Interviewer: We start with a nanobody against a bacterial VapC45 PIN-like domain-containing protein.

The target sequence is MKLLVDNNLAPRLGRGLGALFDGIHEVVHIKDKFGTGSLPDEAWIEALGKEGGWCVLSADRRIAAKKPSRDLFLRSNLIGFFPLPAVTRLPLTSLTARILYLWPVLETTAGAMDRGCFEVGIKGNRLRPIA

The starting nanobody is EVQLVESGGGLVQPGGSLRLSCAASGVDPDYSSMGWFRQAPGKGREFVATHKRSGDGSRTNYADSVKGRFTISRDNAGNSVYLQMNSLRAEDTAVYYCLFADEIAAFREEEYLYWGQGTQVTVSS

Co-folded model of the target and the binder:
């Protein structure tokens, strides 16, 4: 799995997961991949779409909720994982633990789907599709 | 009601071959993926292969650990998927699960993943 961690999540989350999964999965923070976190959404979405095979972890659920950004995201063949505020407000250790607990279902979705938007909740072992 | 029926598992020696089959019913196969995940004892479920179908096209994806040894195929109707497993190794021992993933259902915010019951593959000398 290739996972981009958006700028609205801590760089240490992306770097920590990247180190943990080195040689198995590619996990990178947007600042480390592009040298900046100040890219317009359209720019990094289209760049990932041209590379192919990317998933995105982002706290900005408006990407999935607003039709122009949702349509661009989906036609770029991206899979988005969008933590709820209850998850994004967790301490880094608990947020990381939640993502690791769900990792099997993140992988399943990444392997099985071409595109989609999915909500990450505070409980359970499933994702809620939102697009 | 979606139902997945798997077959073809068994016991085989290292270097041997098996062919897994999965038939889906109660599905629209367009804009869908069918494929295989596996779970070894004491491990998490891991991706093996998928056949994705959309419009005029299809795509296959493989885990790096099985590339060149496993081949996924899907019938013309798209309701059945097959996994040809060649050059089997001890590390391929697992329960293999058929998966159906419905892209339209996901877009509608509905259940989008369906699993078979699993079929045991054992590679042992």
């Amino acid at each position: 799995m290739k996972l981009l961690v958006d700028n609205n999540l801590a760089p240490r989350l992306g770097r920590g997961l990247g180190a943990l999964f080195d040689g198995i999965h590619e996990v990178v923070h947007i600042k480390d991949k592009f040298g900046t976190g100040s890219l317009p959404d359209e720019a990094w979405i289209e760049a990932l779409g041209k590379e192919g095979g990317w998933c995105v972890l982002s706290a900005d659920r408006r990407i999935a909720a607003k039709k122009p950004s949702r349509d661009l995201f989906l036609r770029s063949n991206l899979i988005g994982f969008f933590p709820l505020p209850a998850v994004t407000r967790l301490p880094l250790t608990s947020l990381t633990a939640r993502i690791l607990y769900l990792w099997p279902v993140l992988e399943t979705t990444a392997g099985a789907m071409d595109r989609g938007c999915f909500e990450v909740g505070i409980k359970g072992n499933r994702l809620r599709p939102i697009a | 009601e979606v139902q997945l029926v798997e077959s073809g598992g068994g016991l085989v020696q290292p270097g041997g071959s098996l062919r897994l089959s999965c038939a889906a019913s109660g599905v629209d196969p367009d804009y869908s993926s069918m494929g295989w995940f596996r779970q070894a004892p004491g491990k998490g479920r891991e991706f093996v292969a998928t056949h994705k179908r959309s419009g005029d096209g299809s795509r296959t994806n493989y885990a790096d650990s099985v590339k060149g040894r496993f081949t996924i195929s899907r019938d013309n109707a798209g309701n059945s998927v097959y996994l040809q497993m060649n050059s089997l190794r001890a590390e391929d021992t697992a329960v293999y699960y058929c998966l159906f993933a419905d892209e339209i259902a996901a877009f509608r915010e509905e259940e989008y993943l369906y699993w078979g019951q699993g079929t045991q593959v054992t590679v042992s000398s």

How does it sit on the target?

Designer: It has no reliably predicted position. Every structure and binding effect here is computed, not measured. All changes are in the nanobody, whose binding loops are called CDRs, and numbering runs sequentially along each chain.

Interviewer: What does tyrosine in place of Glu109, in CDR3, do?

Designer: Predicted affinity increases, making this mutant the running best. The nanobody now takes a defined position, with the tyrosine against the target's Ile130. An aromatic ring plausibly suits that nonpolar side chain.

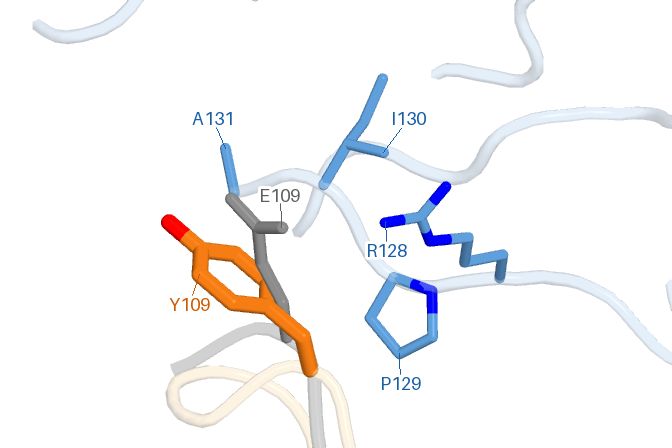
Tyrosine in place of Glu109, with the old side chain gray, the new one orange and target residues Arg128 to Ala131 blue. The close-ups each come from a single predicted structure, whose polar contacts are dashed; the discussion ignores those that don't recur across predictions.

Interviewer: And leucine in place of Lys52, in CDR2?

Designer: Predicted affinity decreases sharply, so lysine stays. It forms a salt bridge with the target's Asp114, which leucine cannot do, and the mutant has no dependable pose. At this stage the interface may rely on that charge pair.

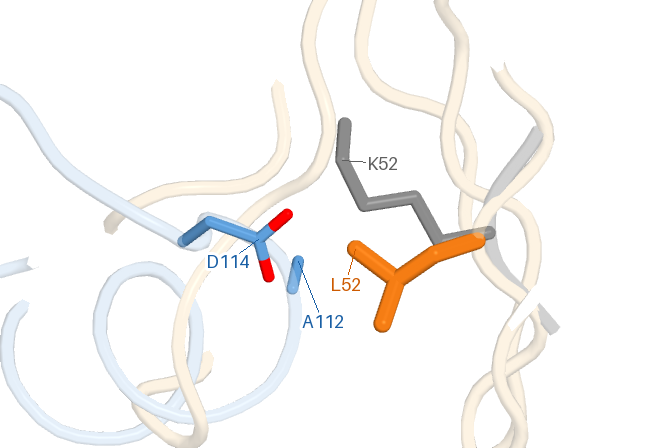
Leucine in place of Lys52, laid onto the earlier pose beside target Ala112 and Asp114.

Interviewer: What about glycine in place of Ala101 and aspartate in place of Tyr109, both in CDR3?

Designer: There is a large decrease in predicted affinity, and neither is kept. Ala101 grazes the target's Ala112 and Met113, while Tyr109 rests on its Ile130. With both replaced, the nanobody's placement is uncertain, and either change could be responsible.

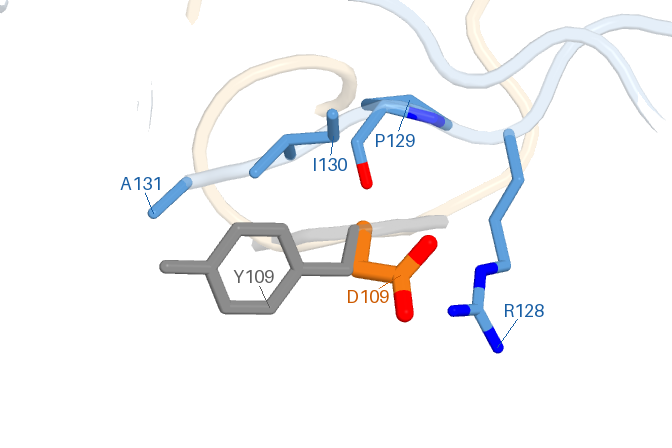
Aspartate in place of Tyr109, near target Arg128 to Ala131.

Interviewer: Staying in CDR3, how about valine in place of Ile104 with glutamate in place of Tyr109?

Designer: Predicted affinity is essentially unchanged, so the running best stands. Neither residue at 104 keeps a consistent target contact. Glu109 lies against the target's Pro129 and Ile130, and the nanobody's Glu103 gains contact with target Arg115. In this combination, position 109 can do without a ring.

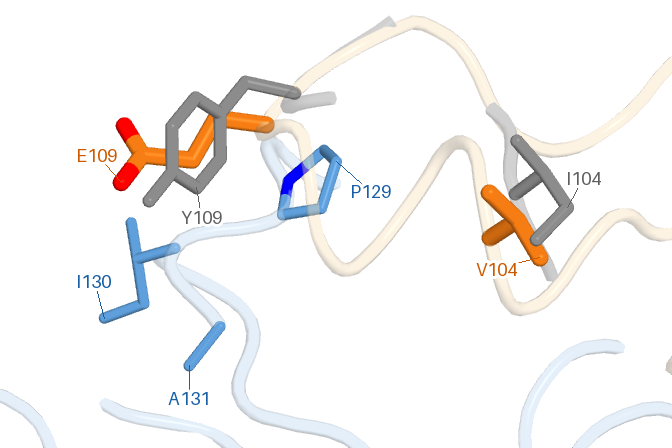
Glutamate in place of Tyr109 and valine in place of Ile104, with target Pro129, Ile130 and Ala131.

Interviewer: What follows from methionine in place of Phe107 and asparagine in place of Glu110, in the same loop?

Designer: Predicted affinity decreases, and both are dropped. Phe107 leans on the target's Ala131 and Glu110 skims its Pro129, whereas the mutant cannot be placed reliably. Losing the ring or the charge might matter.

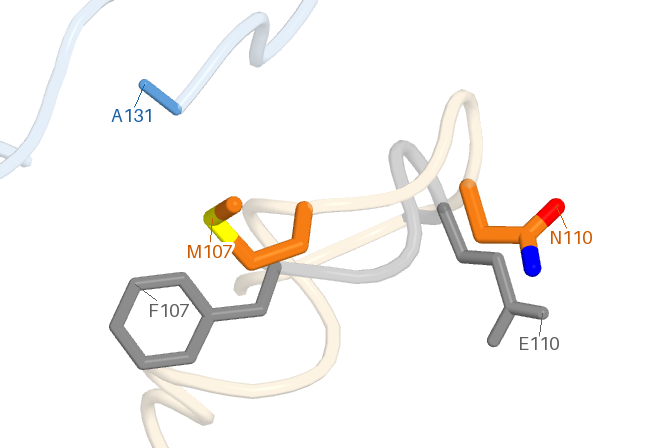
Methionine in place of Phe107 and asparagine in place of Glu110, with target Ala131.

Interviewer: And glycine in place of Tyr109?

Designer: Predicted affinity increases greatly, giving a new running best. Tyrosine's packing on the target's Ile130 gives way to faint contact with its Pro129 and Ala131, so contacts don't explain the gain. Glycine may allow a backbone turn that other residues resist.

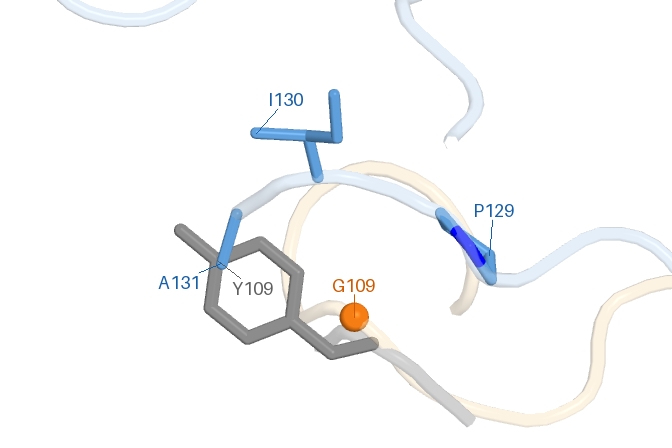
Glycine in place of Tyr109, beside target Pro129, Ile130 and Ala131.

Interviewer: What does tryptophan in place of Gly109 do?

Designer: It decreases predicted affinity steeply, and glycine stays. Tryptophan lies across the target's Arg128, Pro129 and Ile130, a stretch glycine hardly reaches. The added contact may come at the expense of the loop's preferred shape.

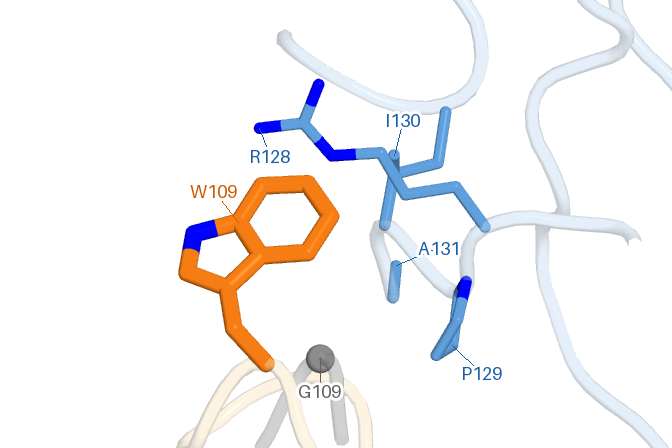
Tryptophan in place of Gly109, beside target Arg128 to Ala131.

Interviewer: How about glycine in place of Ser33, in CDR1, with aspartate in place of Glu111, in CDR3?

Designer: Predicted affinity increases, and both join the running best. Ser33's hydrogen bond to the target's Ala112 backbone and Glu111's salt bridge to its Arg126 fade to light touches. However, the nanobody's Thr50 now meets target Gly111 and hydrogen-bonds to its backbone, while Lys52 gains contact with target Met113. Smaller side chains may let CDR2 settle closer, though neither change can be credited alone.

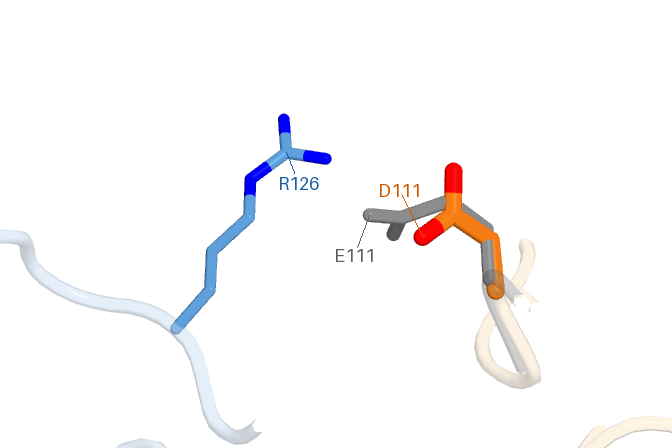
Aspartate in place of Glu111, near target Arg126.

Interviewer: What about leucine in place of Ser54, in CDR2, with isoleucine in place of Phe107?

Designer: The pair brings a large decrease in predicted affinity and is discarded. Leucine presses on the target's Asp114, which serine only brushes. But Phe107 by now rests on target Leu74, whereas isoleucine just reaches target Ala131, and the nanobody's Ala106 leaves target Pro129. Lost nonpolar packing is a plausible cause.

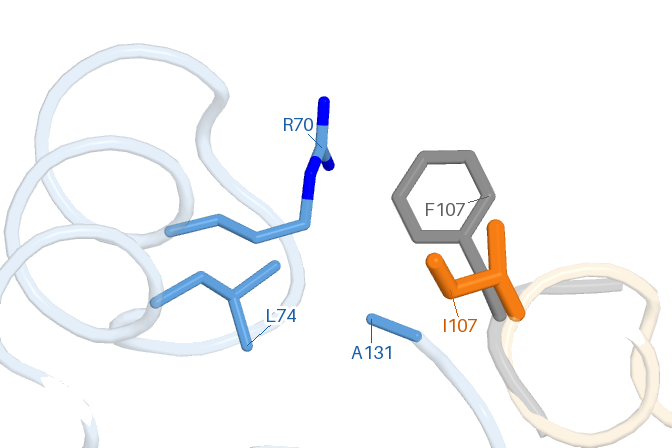
Isoleucine in place of Phe107, with target Arg70, Leu74 and Ala131.

Interviewer: And phenylalanine in place of Arg59, in CDR2?

Designer: Predicted affinity decreases greatly, so arginine remains. It forms a salt bridge with the target's Asp114, despite the target's positive Arg115 nearby. Phenylalanine scarcely meets Asp114, and the nanobody's Glu103 loses its hydrogen bond to that residue's backbone. The charge pair appears to outweigh the repulsion.

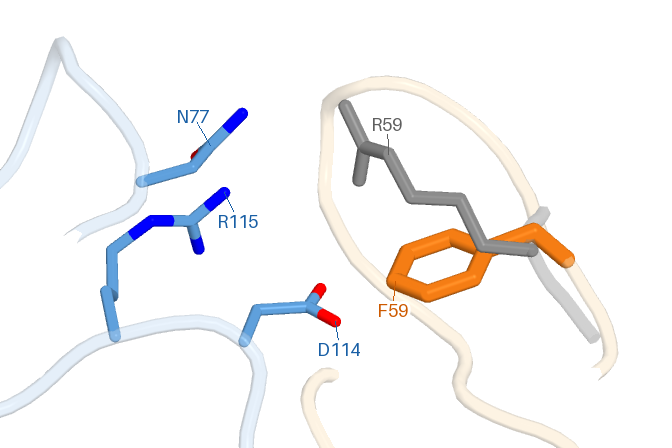
Phenylalanine in place of Arg59, with target Asn77, Asp114 and Arg115.

Interviewer: What happens with leucine in place of Ala106, in CDR3?

Designer: A sharp decrease in predicted affinity leaves alanine in the running best. Its methyl group nestles against the target's Phe118 and Pro129, while the mutant has no settled pose. Leucine is also nonpolar, so the likely problem is lack of room.

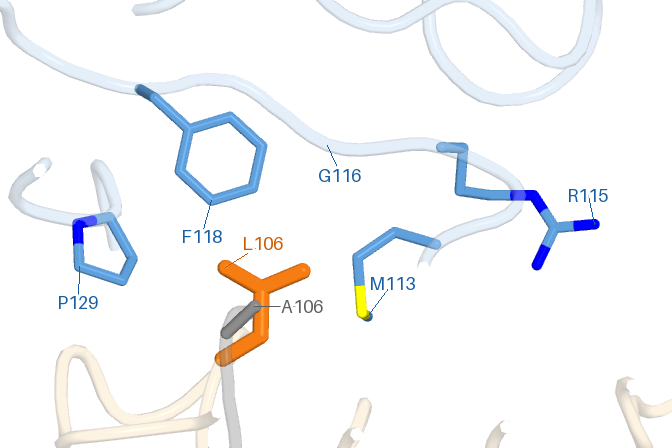
Leucine in place of Ala106, near target Met113, Phe118 and Pro129.

Interviewer: How about phenylalanine in place of Lys52, with threonine in place of Leu113 in CDR3?

Designer: Predicted affinity decreases greatly, and neither is retained. Phenylalanine keeps lysine's contact with target Ala112, Met113 and Asp114, but lacks its hydrogen bonds to the target backbone at Ala110 and Met113. Threonine loses leucine's contact with target Thr108. The nanobody's Thr50, Leu99 and Ala101 also lose contacts, which gains at its Phe37 and Arg59 apparently cannot offset.

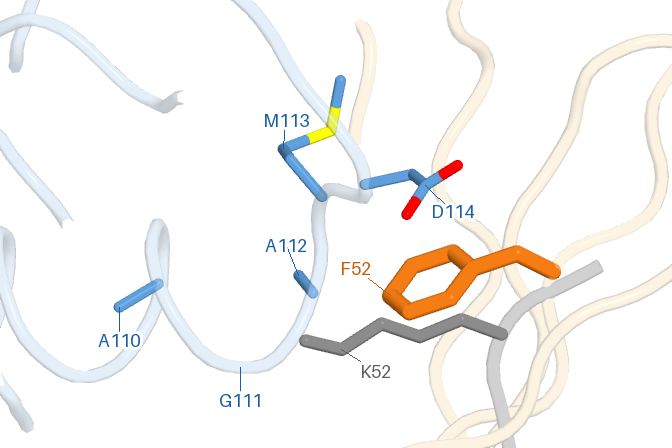
Phenylalanine in place of Lys52, beside target Ala110 to Asp114.

Interviewer: And tyrosine in place of Gly109, on the present running best?

Designer: Predicted affinity decreases steeply, so glycine is kept. It only grazes the target's Pro129 and Ala131, yet with tyrosine the whole placement becomes uncertain. That again suggests a role in loop shape.

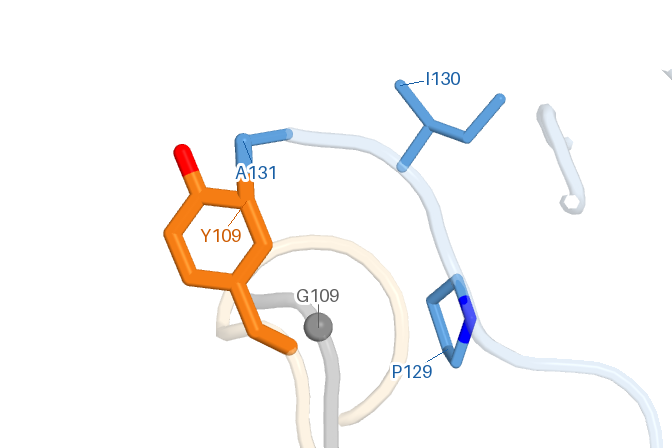
Tyrosine in place of Gly109, with target Pro129, Ile130 and Ala131.

Interviewer: What about leucine in place of Lys52 together with tyrosine in place of Phe107?

Designer: Predicted affinity increases, and this mutant becomes the running best. Leucine gives up lysine's hydrogen bonds but still covers target Ala112, Met113 and Asp114. Tyrosine keeps the contact with target Leu74 and adds packing and a backbone hydrogen bond with target Arg70. In the nanobody's framework, Asn61 gains a hydrogen bond to the target's Gly111 backbone, while in CDR3 Ala101 loses target Met113 and Glu103 loses its bond to target Asp114.

Leucine alone fared badly earlier. Perhaps Arg59 pairing with target Asp114 now makes lysine dispensable, or perhaps tyrosine compensates.

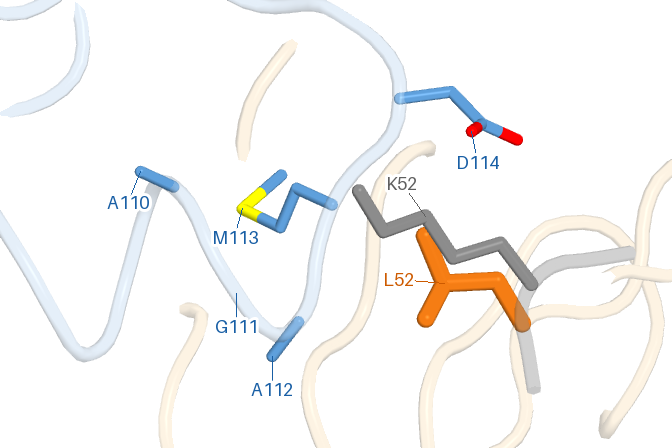
Leucine in place of Lys52, beside target Ala110 to Asp114.

Interviewer: Within CDR2, what do asparagine in place of Thr50 and phenylalanine in place of Leu52 do?

Designer: Together they decrease predicted affinity and are dropped. Asparagine hydrogen-bonds to the target backbone at Ala112 as well as Gly111, but phenylalanine retains only Asp114 of leucine's target partners. Despite new packing nearby, the nanobody's Asn61 loses its bond, and its Tyr112 and Leu113 lose packing on target Thr109 and Thr108. The pair may shift how the nanobody sits.

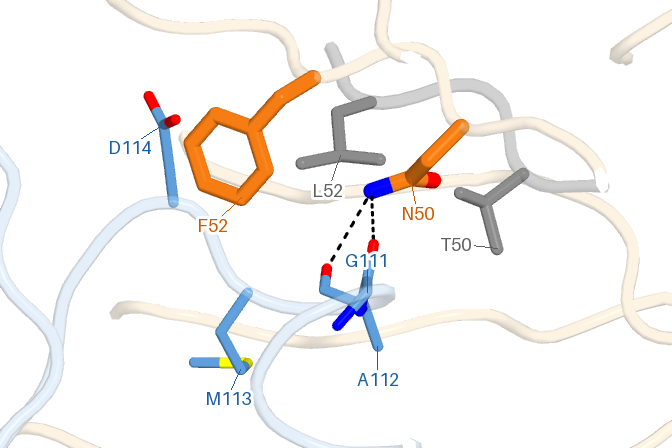
Phenylalanine in place of Leu52 and asparagine in place of Thr50, beside target Gly111 to Asp114.

Interviewer: And glutamine in place of Arg59, with threonine in place of Tyr112 in CDR3?

Designer: Predicted affinity decreases sharply, so the running best holds. Arg59 pairs with target Asp114, while Tyr112 hydrogen-bonds to target Thr109 and lies against the target's Met113, Phe118 and Pro129. Glutamine lacks the charge and threonine the reach, and no reliable pose remains. Either loss could be decisive.

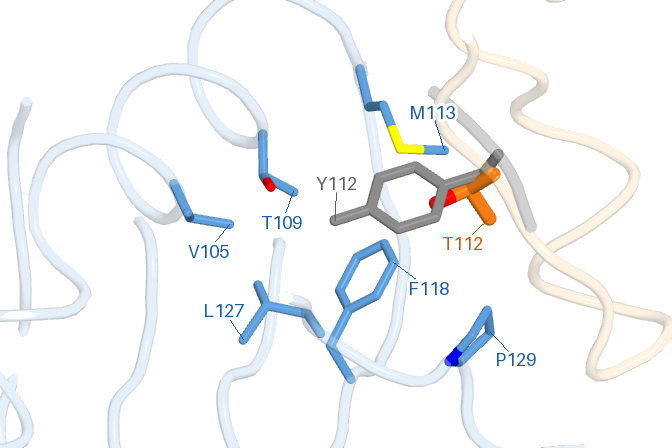
Threonine in place of Tyr112, with target Thr109, Met113, Phe118 and Pro129.

Interviewer: What about glycine in place of Ala101 with tryptophan in place of Tyr112?

Designer: The result is a decrease in predicted affinity, and neither is kept. Tryptophan covers the same target residues as tyrosine but lacks the hydrogen bond to Thr109, and glycine loosens the contact with target Ala112. Other contacts shift both ways, with the nanobody's Ala106 leaving target Pro129, so the missing bond is only one candidate cause.

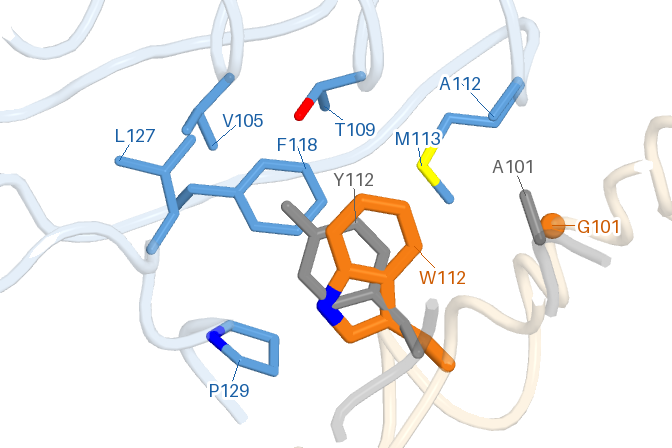
Tryptophan in place of Tyr112 and glycine in place of Ala101, with target Thr109, Ala112, Met113, Phe118 and Pro129.

Interviewer: How about tryptophan in place of Glu103 and lysine in place of Gly109, both in CDR3?

Designer: Predicted affinity decreases greatly, and both are rejected. Glu103 rests on the target's Met113 and forms a salt bridge with its Arg115, despite the acidic Asp114 beside it, while Gly109 skims the target's tail. The mutant has no dependable placement, perhaps through losing that bridge, glycine's flexibility or both.

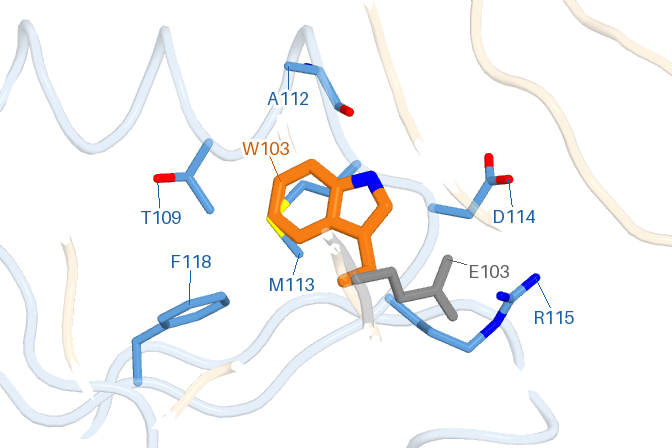
Tryptophan in place of Glu103, laid onto the earlier pose near target Met113, Asp114 and Arg115.

Interviewer: Which design is best overall?

Designer: The one with glycine in place of Ser33, leucine in place of Lys52, tyrosine in place of Phe107, glycine in place of Glu109 and aspartate in place of Glu111. Its predicted affinity is far above the start's, and its interface is confidently modelled.

Its sequence is EVQLVESGGGLVQPGGSLRLSCAASGVDPDYSGMGWFRQAPGKGREFVATHLRSGDGSRTNYADSVKGRFTISRDNAGNSVYLQMNSLRAEDTAVYYCLFADEIAAYRGEDYLYWGQGTQVTVSS

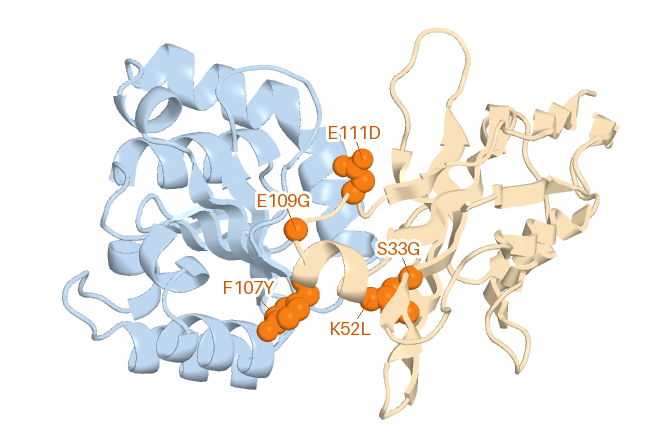
The whole final complex, with the target pale blue, the nanobody pale orange and side chains that differ from the start as orange spheres.

Interviewer: So what does this target want from a binder?

Designer: The predictions favor covering the target's nonpolar Met113, Phe118 and Pro129 with a small alanine at 106 and a tyrosine at 112, which also hydrogen-bonds to target Thr109. They favor complementary charges, with the binder's Arg59, Glu103 and Asp111 facing target Asp114, Arg115 and Arg126, respectively. The binder's polar Thr50 and Asn61 bond to the target's Gly111 backbone, and its nonpolar Phe37, Leu113 and Trp115 meet target Thr108. Glycine is preferred at 109, and leucine at 52 is favored in company with tyrosine at 107, which reaches target Arg70 and Leu74.

They disfavor bulk at binder positions 106 and 109 and losing the charge at 59. Less certainly, since those changes come in pairs, they also disfavor phenylalanine at 52, removing the ring at 107, and replacing Glu103 or Tyr112.